Designing a nanobody against an HTH-type transcriptional regulator

The target is an HTH-type transcriptional regulator from Bacillaceae.

Target sequence: MAIDSKRLKQLRKEQKLTQEQLGRLINVTKVSISGYENGNRTPDTDTINRIADVFGVTTDYLFGRTDRRKPAFLYEPDLTENEEQLLREHLQTLRKNK

Starting nanobody, numbered sequentially along the chain: DVQLVESGGGLVQPGGSLRLSCAASGFTISSYTTGWFRQAPGKEREFIGAIWRGDDNTFYAISEKGRFTISRDNSKNTLYLQMNSLRPEDTAVYYCAKILQPAAVYRGEGDYWGQGTLVTVSS

Predicted complex (target, then binder):
């Protein structure tokens, strides 16, 4: 299954990471990062999950299945249950008040 | 409340070794990426290395040359930094951090910080 190589390159550049720095974060070589970004190499599942964790995006975003990088409350993984409930209630209100 | 408390800093001679500890409270240390930064006088905070949530995989700054080792003891909820072959340029305040945005570490950015422990390497 192939990731969207352009999205990977965009995420890396947005964070001002070199290919070498990104490789160091996920324990692959600079050459591997170049291959992922040029479409010449496909990362395995564990590497895809690590890339998603590095950038805080979903794997669906990396595969090009959605334009949304993440739901708002998944951006903050240590949200309390109360905080999640308040965010869900606020979203529901916004949708009603179109 | 999330707290990170560094300890083990002090005065050490060049070539010596030191192990820093970071006791975490308010969260389970293995559920989050955690790591070490340092800040020398007059310099920007510098990433040293980190250990990934959920496993024992570590990653280190490009400038790291194998003198430092990060480990985690989940039963004590504690992160460690083993520093060997210390040099005067390693003199800095060392910080433990909870890292929510791993992509930002090379800019010296963590999310929750301890108060730091001073390491002085001098004759």
């Amino acid at each position: 299954m192939a990731i969207d190589s352009k999205r990977l390159k965009q995420l890396r550049k947005e964070q001002k990471l070199t290919q070498e720095q990104l490789g160091r974060l996920i324990n692959v070589t600079k050459v591997s990062i170049s291959g992922y970004e040029n479409g010449n190499r496909t990362p395995d599942t564990d590497t895809i999950n690590r890339i998603a964790d590095v950038f805080g995006v979903t794997t669906d975003y990396l595969f090009g299945r959605t334009d949304r990088r993440k739901p708002a409350f998944l951006y903050e993984p240590d949200l309390t249950e109360n905080e999640e409930q308040l965010l869900r209630e606020h979203l529901q209100t916004l949708r009603k008040n179109k | 409340d999330v707290q990170l408390v560094e300890s083990g800093g002090g005065l050490v001679q060049p070539g010596g070794s030191l192990r820093l500890s970071c006791a975490a409270s308010g969260f389970t240390i293995s559920s989050y990426t955690t790591g070490w930064f340092r800040q020398a006088p007059g310099k920007e905070r510098e990433f040293i290395g980190a250990i990934w949530r959920g496993d024992d995989n570590t990653f280190y700054a490009i400038s790291e040359k194998g003198r430092f080792t990060i480990s985690r003891d989940n039963s004590k909820n504690t992160l460690y930094l083993q520093m060997n072959s210390l040099r005067p340029e390693d003199t800095a305040v060392y910080y433990c951090a909870k890292i929510l945005q791993p992509a930002a570490v090379y800019r010296g950015e963590g999310d929750y910080w301890g108060q730091g422990t001073l390491v002085t390497v001098s004759s």

All structures and outcomes below come from computation, and none has been measured in the laboratory.

1. Problem: What does replacing Q with L at position 101, in the binder's CDR3 loop, do to the starting design? Solution: Predicted binding is stronger. Q101 has no lasting contact with the target, whereas L101 rests against target F55. The gain probably comes from pairing a nonpolar side chain with an aromatic ring, which shields both from water. This mutant becomes the incumbent, the best design so far and the base for further replacements.

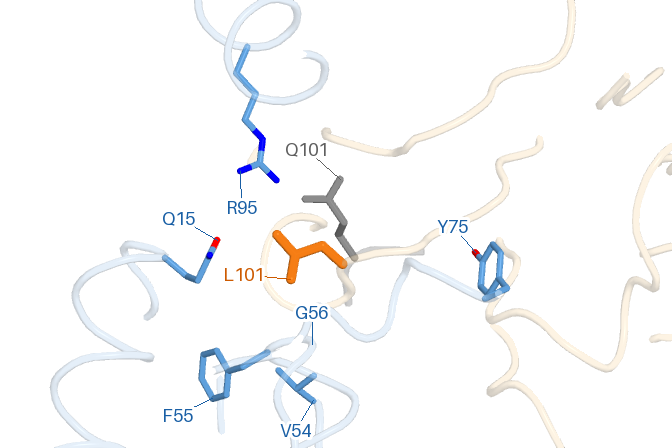
Q to L at position 101, with the old side chain in gray, the new one in orange and target residues including V54 and F55 in blue. Here and below, any dashes link polar atoms that lie close in one sampled model; the text goes by what most predictions agree on, which may be fewer bonds.

2. Problem: How does L to I at position 100, next door in CDR3, compare? Solution: Predicted binding is about the same. L100 touches target F73, and I100 has no consistent partner. Elsewhere, binder E64 gains a backbone hydrogen bond to target R24. The two changes may offset each other, or the F73 contact may be worth little. The incumbent stays.

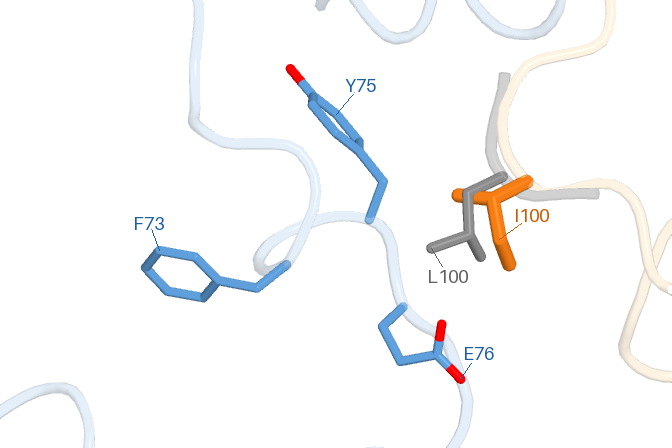
L to I at position 100, with target F73, Y75 and E76.

3. Problem: What happens with A to Y at position 103 in CDR3? Solution: The mutant is predicted to bind far more weakly. A103 nestles against target Q15, V54 and F55, and its backbone forms a hydrogen bond with the backbone of V54. With tyrosine, the calculation finds no reliable binding arrangement. A likely reason is that the ring cannot fit where the two main chains come so close. A103 is kept.

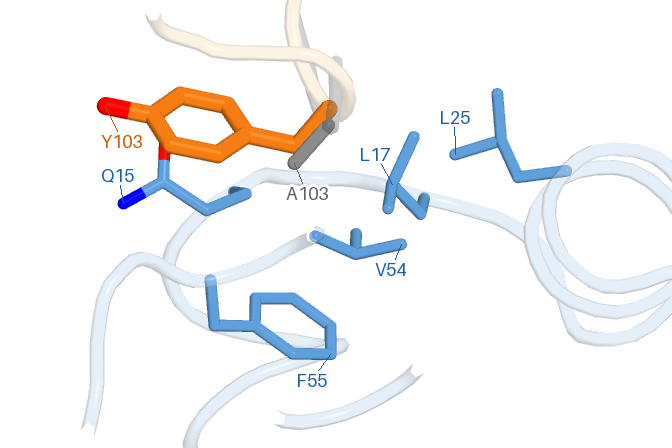
A to Y at position 103, with target residues including Q15, V54 and F55.

4. Problem: What is the effect of Y to E at position 106, further along CDR3? Solution: The calculation strongly disfavors it. Y106 lies against target Q21 and L25, while E106 touches target L17 and Q21 and no longer reaches L25. A charged carboxylate is probably a poor substitute for an aromatic ring beside these leucines, even though it remains in contact. The incumbent keeps Y106.

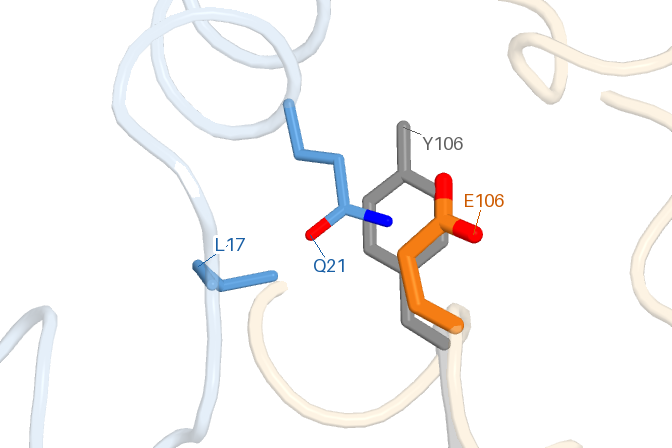
Y to E at position 106, with target L17 and Q21 and the old binder laid onto the new pose.

5. Problem: And Y to P at position 106? Solution: Predicted binding is much weaker. The tyrosine's contacts with target Q21 and L25 give way to a complex too uncertain to interpret. Proline has no broad aromatic face and restricts the backbone, so lost surface and a distorted loop could both contribute. The replacement is dropped.

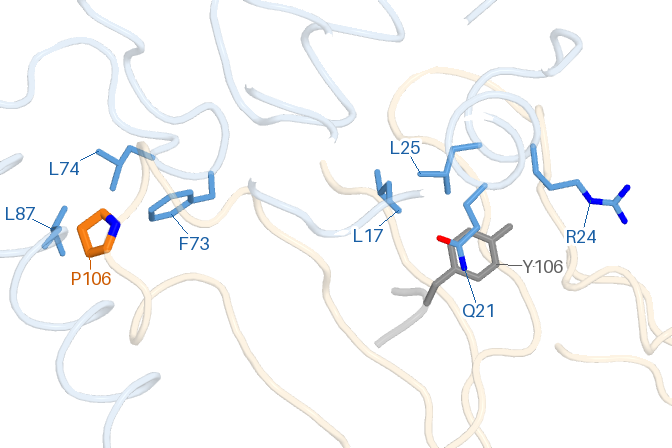
Y to P at position 106, laid onto the earlier design's pose, with target residues including L17, Q21 and L25.

6. Problem: What comes of combining W to R at position 52 and N to T at position 57, both in CDR2, with L to I at position 100? Solution: This mutant is predicted to bind more tightly, and the binder shifts on the target. In the incumbent, W52 leans on target R50 and V54. R52 hydrogen-bonds to the backbone of target L25 and still lies against target R50, despite their like charges. N57 grazes target R50, T57 grazes target N27 and R50, and I100 again gives up target F73. The hydrogen bond may help, but no single replacement can take the credit. All three enter the new incumbent.

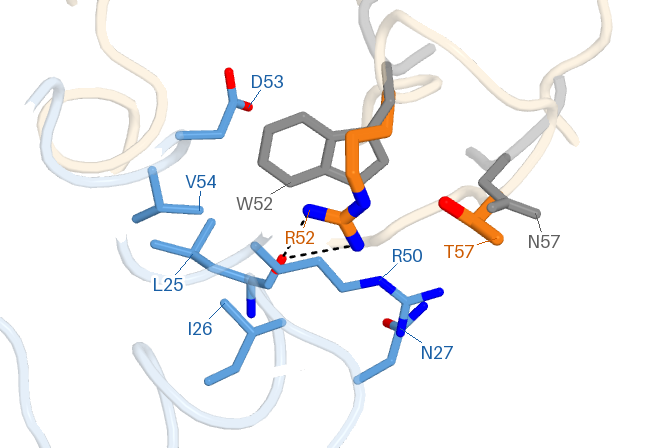
W to R at position 52 and N to T at position 57, with target residues including L25, N27, R50 and V54.

7. Problem: How does the binder respond to R to H at position 52, Y to R at position 106 and R to K at position 107, spanning CDR2 and CDR3? Solution: Predicted binding is far weaker, and the mutant cannot be placed with confidence. In the incumbent, R52 hydrogen-bonds to the backbone of target L25, Y106 covers target L17, Q21 and L25, and R107 hydrogen-bonds to the backbone and side chain of target Q15. Histidine and lysine may fail to reproduce arginine's bonds, and R106 would bring a charge near leucines, but these effects cannot be separated. The incumbent stands.

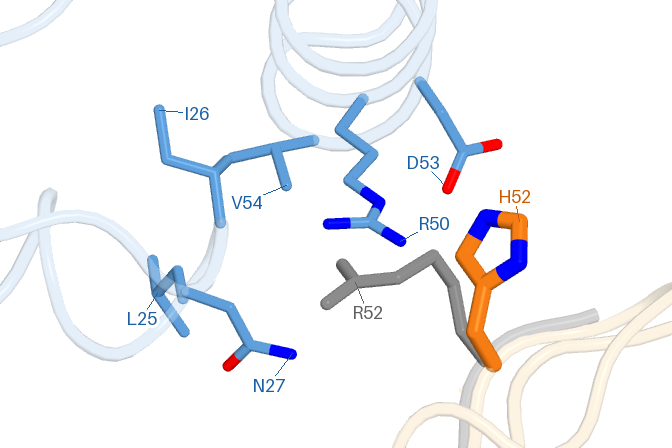
R to H at position 52, laid onto the earlier design's pose, with target residues including L25, R50 and D53.

8. Problem: What about R to L at position 53 in CDR2, together with K to F at position 98 and L to P at position 101 in CDR3? Solution: The combination is heavily disfavored by the calculation, which yields no trustworthy complex. Binder R53 forms a salt bridge with target D53, something leucine cannot do. Proline removes the leucine that meets target F55 and may bend the loop. Binder K98 has no regular target partner, though it could help shape CDR3. Any of the three might be responsible, and none is kept.

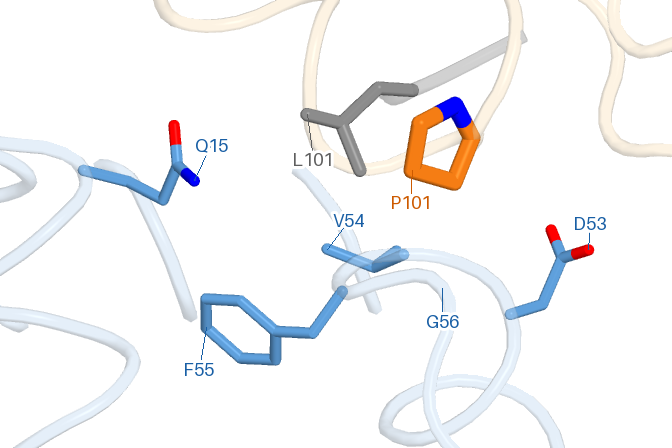
L to P at position 101, laid onto the earlier design's pose, with target residues including D53, V54 and F55.

9. Problem: What follows from R to V at position 52 in CDR2, plus K to R at position 98 and P to M at position 102 in CDR3? Solution: The mutant is predicted to bind much more weakly. V52 loses the arginine's contacts with target L25 and R50. Position 98 has no stable target contact either way, and M102 touches target V54 just as P102 does. The binder also shifts, and its R53 loses the salt bridge to target D53. A loosened CDR2 is a plausible explanation, though the replacement behind it is not isolated. The incumbent is unchanged.

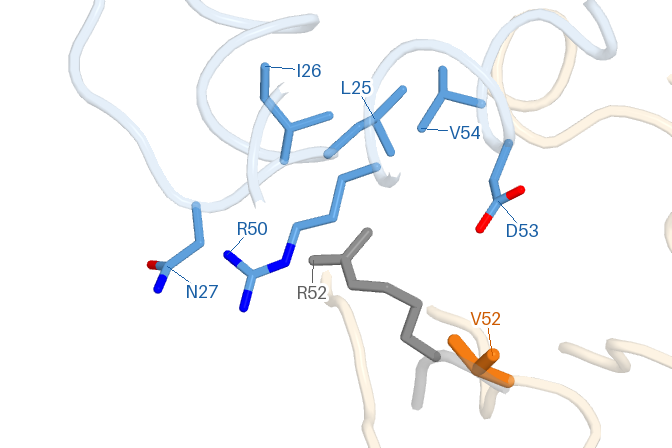
R to V at position 52, with target residues including L25, R50 and D53.

10. Problem: What does P to V at position 102 do on its own? Solution: The calculation shows no clear preference. P102 sits against target V54, and V102 keeps that contact while also reaching target L25. Both compact, nonpolar residues appear to suit this spot, and an added contact need not bring a predicted gain. P102 stays.

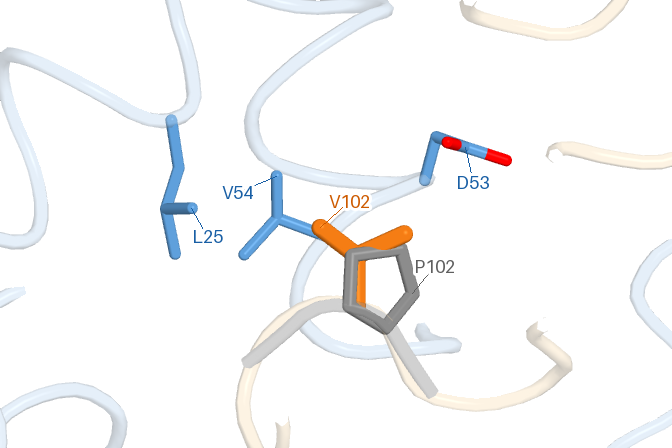
P to V at position 102, with target L25, D53 and V54.

11. Problem: How does L to Y at position 101 fare? Solution: Predicted binding is weaker. L101 rests on target F55, whereas Y101 only brushes target V54. Two aromatic rings can pair well, but here the larger, more polar tyrosine seems unable to take up the leucine's place. The incumbent retains L101.

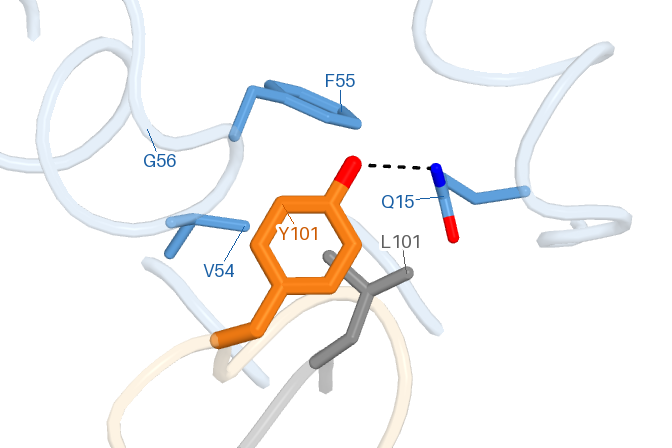
L to Y at position 101, with target Q15, V54, F55 and G56.

12. Problem: What is the result of G to Y at position 110, late in CDR3? Solution: The replacement is favored by the calculation. Neither G110 nor Y110 makes a persistent contact with the target, so the contacts do not explain the result. Exchanging a flexible glycine might steady the loop, but that is conjecture. This mutant becomes the incumbent.

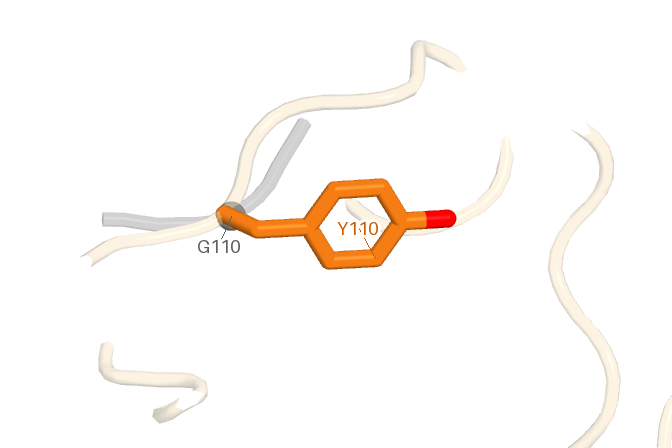
G to Y at position 110, with no target residue close enough to be drawn.

13. Problem: What happens with L to I at position 101? Solution: The mutant is predicted to bind far more weakly. Both isomers touch target F55, and the contact changes appear in CDR2: binder R52 gains a salt bridge with target D53, while binder D55 loses its bridge with target R50. Isoleucine branches closer to the backbone, which may alter how CDR3 sits and disturb the charge pairs nearby. L101 remains in the incumbent.

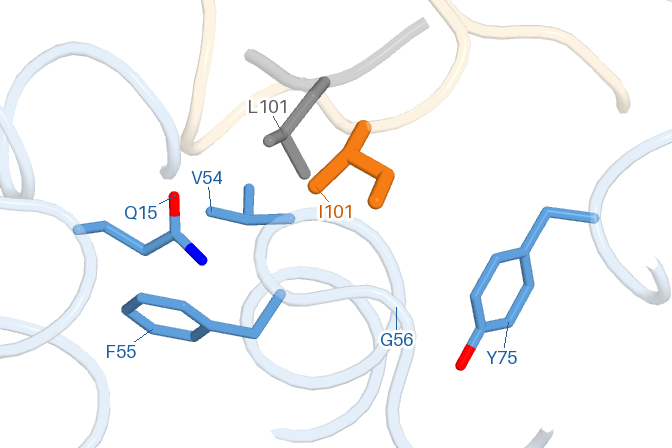
L to I at position 101, with target residues including V54, F55 and Y75.

14. Problem: And L to R at position 101? Solution: Predicted binding is much weaker. Where leucine lies against target F55, arginine leaves the binder without a dependable placement. A long, charged side chain is probably ill suited to this nonpolar contact. The replacement is not carried forward.

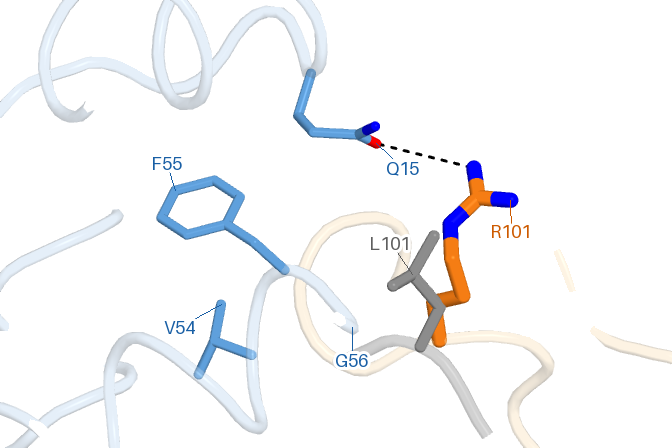
L to R at position 101, with target Q15, V54, F55 and G56.

15. Problem: What is the effect of R to S at position 53 in CDR2? Solution: The calculation strongly disfavors it and settles on no convincing complex. Binder R53 pairs with the negative charge of target D53, and the short, neutral serine cannot form that salt bridge. Because this replacement comes alone, it points to the arginine itself as important, most likely through the charge pair. R53 is kept.

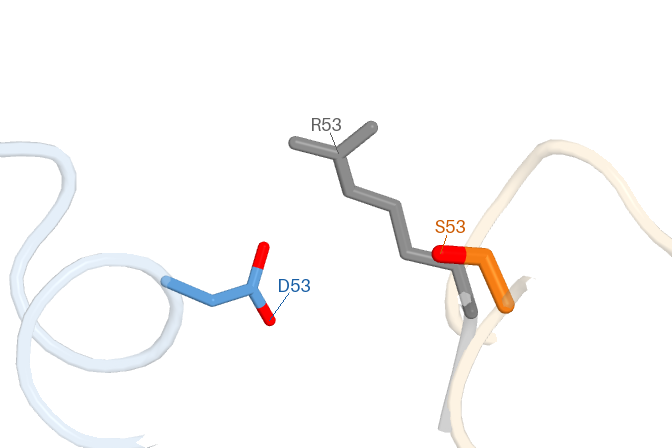
R to S at position 53, laid onto the earlier design's pose, with target D53.

16. Problem: How does Y to W at position 106 compare with the incumbent? Solution: Predicted binding is far weaker. Y106 spreads across target L17, Q21 and L25, but the tryptophan mutant has no well-defined position on the target. Aromatic character alone is evidently not enough: the larger ring system may not fit, or the tyrosine hydroxyl may matter. The incumbent holds.

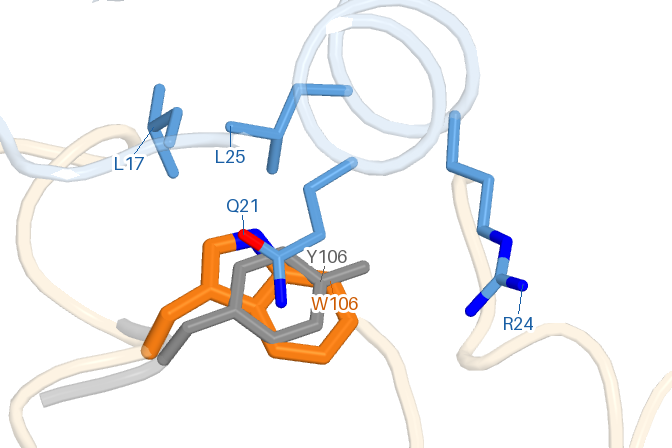
Y to W at position 106, with target L17, Q21, R24 and L25.

The best design overall is mutant 12. It carries W to R at position 52, N to T at position 57, L to I at position 100, Q to L at position 101 and G to Y at position 110. Its predicted binding is much stronger than that of the starting design, and its interface is modelled with confidence.

Final sequence: DVQLVESGGGLVQPGGSLRLSCAASGFTISSYTTGWFRQAPGKEREFIGAIRRGDDTTFYAISEKGRFTISRDNSKNTLYLQMNSLRPEDTAVYYCAKIILPAAVYRGEYDYWGQGTLVTVSS

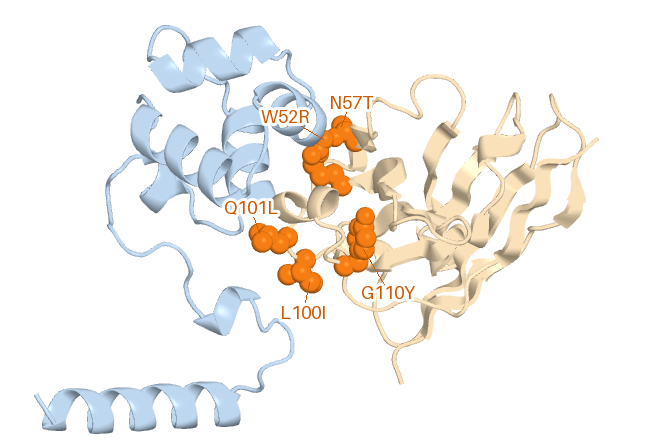
The whole final complex, with the target in pale blue, the binder in pale orange and the side chains that differ from the start as orange spheres.

Against this target, the predictions favor a CDR3 closely fitted to the mostly nonpolar surface formed by target L17, L25, V54 and F55. At binder position 101, leucine is preferred over glutamine, tyrosine, isoleucine and arginine. Position 102 accepts proline or valine. Position 103 favors the small alanine over tyrosine, beside a backbone hydrogen bond to target V54, and position 106 favors tyrosine over glutamate, proline and tryptophan. Binder R107 adds hydrogen bonds to target Q15, though it is never tested alone. Tyrosine is favored over glycine at binder position 110 without any lasting target contact.

In CDR2, the predictions favor complementary charges: binder R53 opposite target D53 and, on less direct evidence, binder D55 opposite target R50. Binder R52, which reaches the backbone of target L25, is favored as part of a combination with T57 and I100.

The calculations argue against removing the positive charge at binder position 53, adding bulk at 103, or putting a charge at 101 or 106. Even replacements that look conservative deserve caution at 101 and 106, where predicted binding seems to depend on the exact shape of the side chain as well as its chemistry.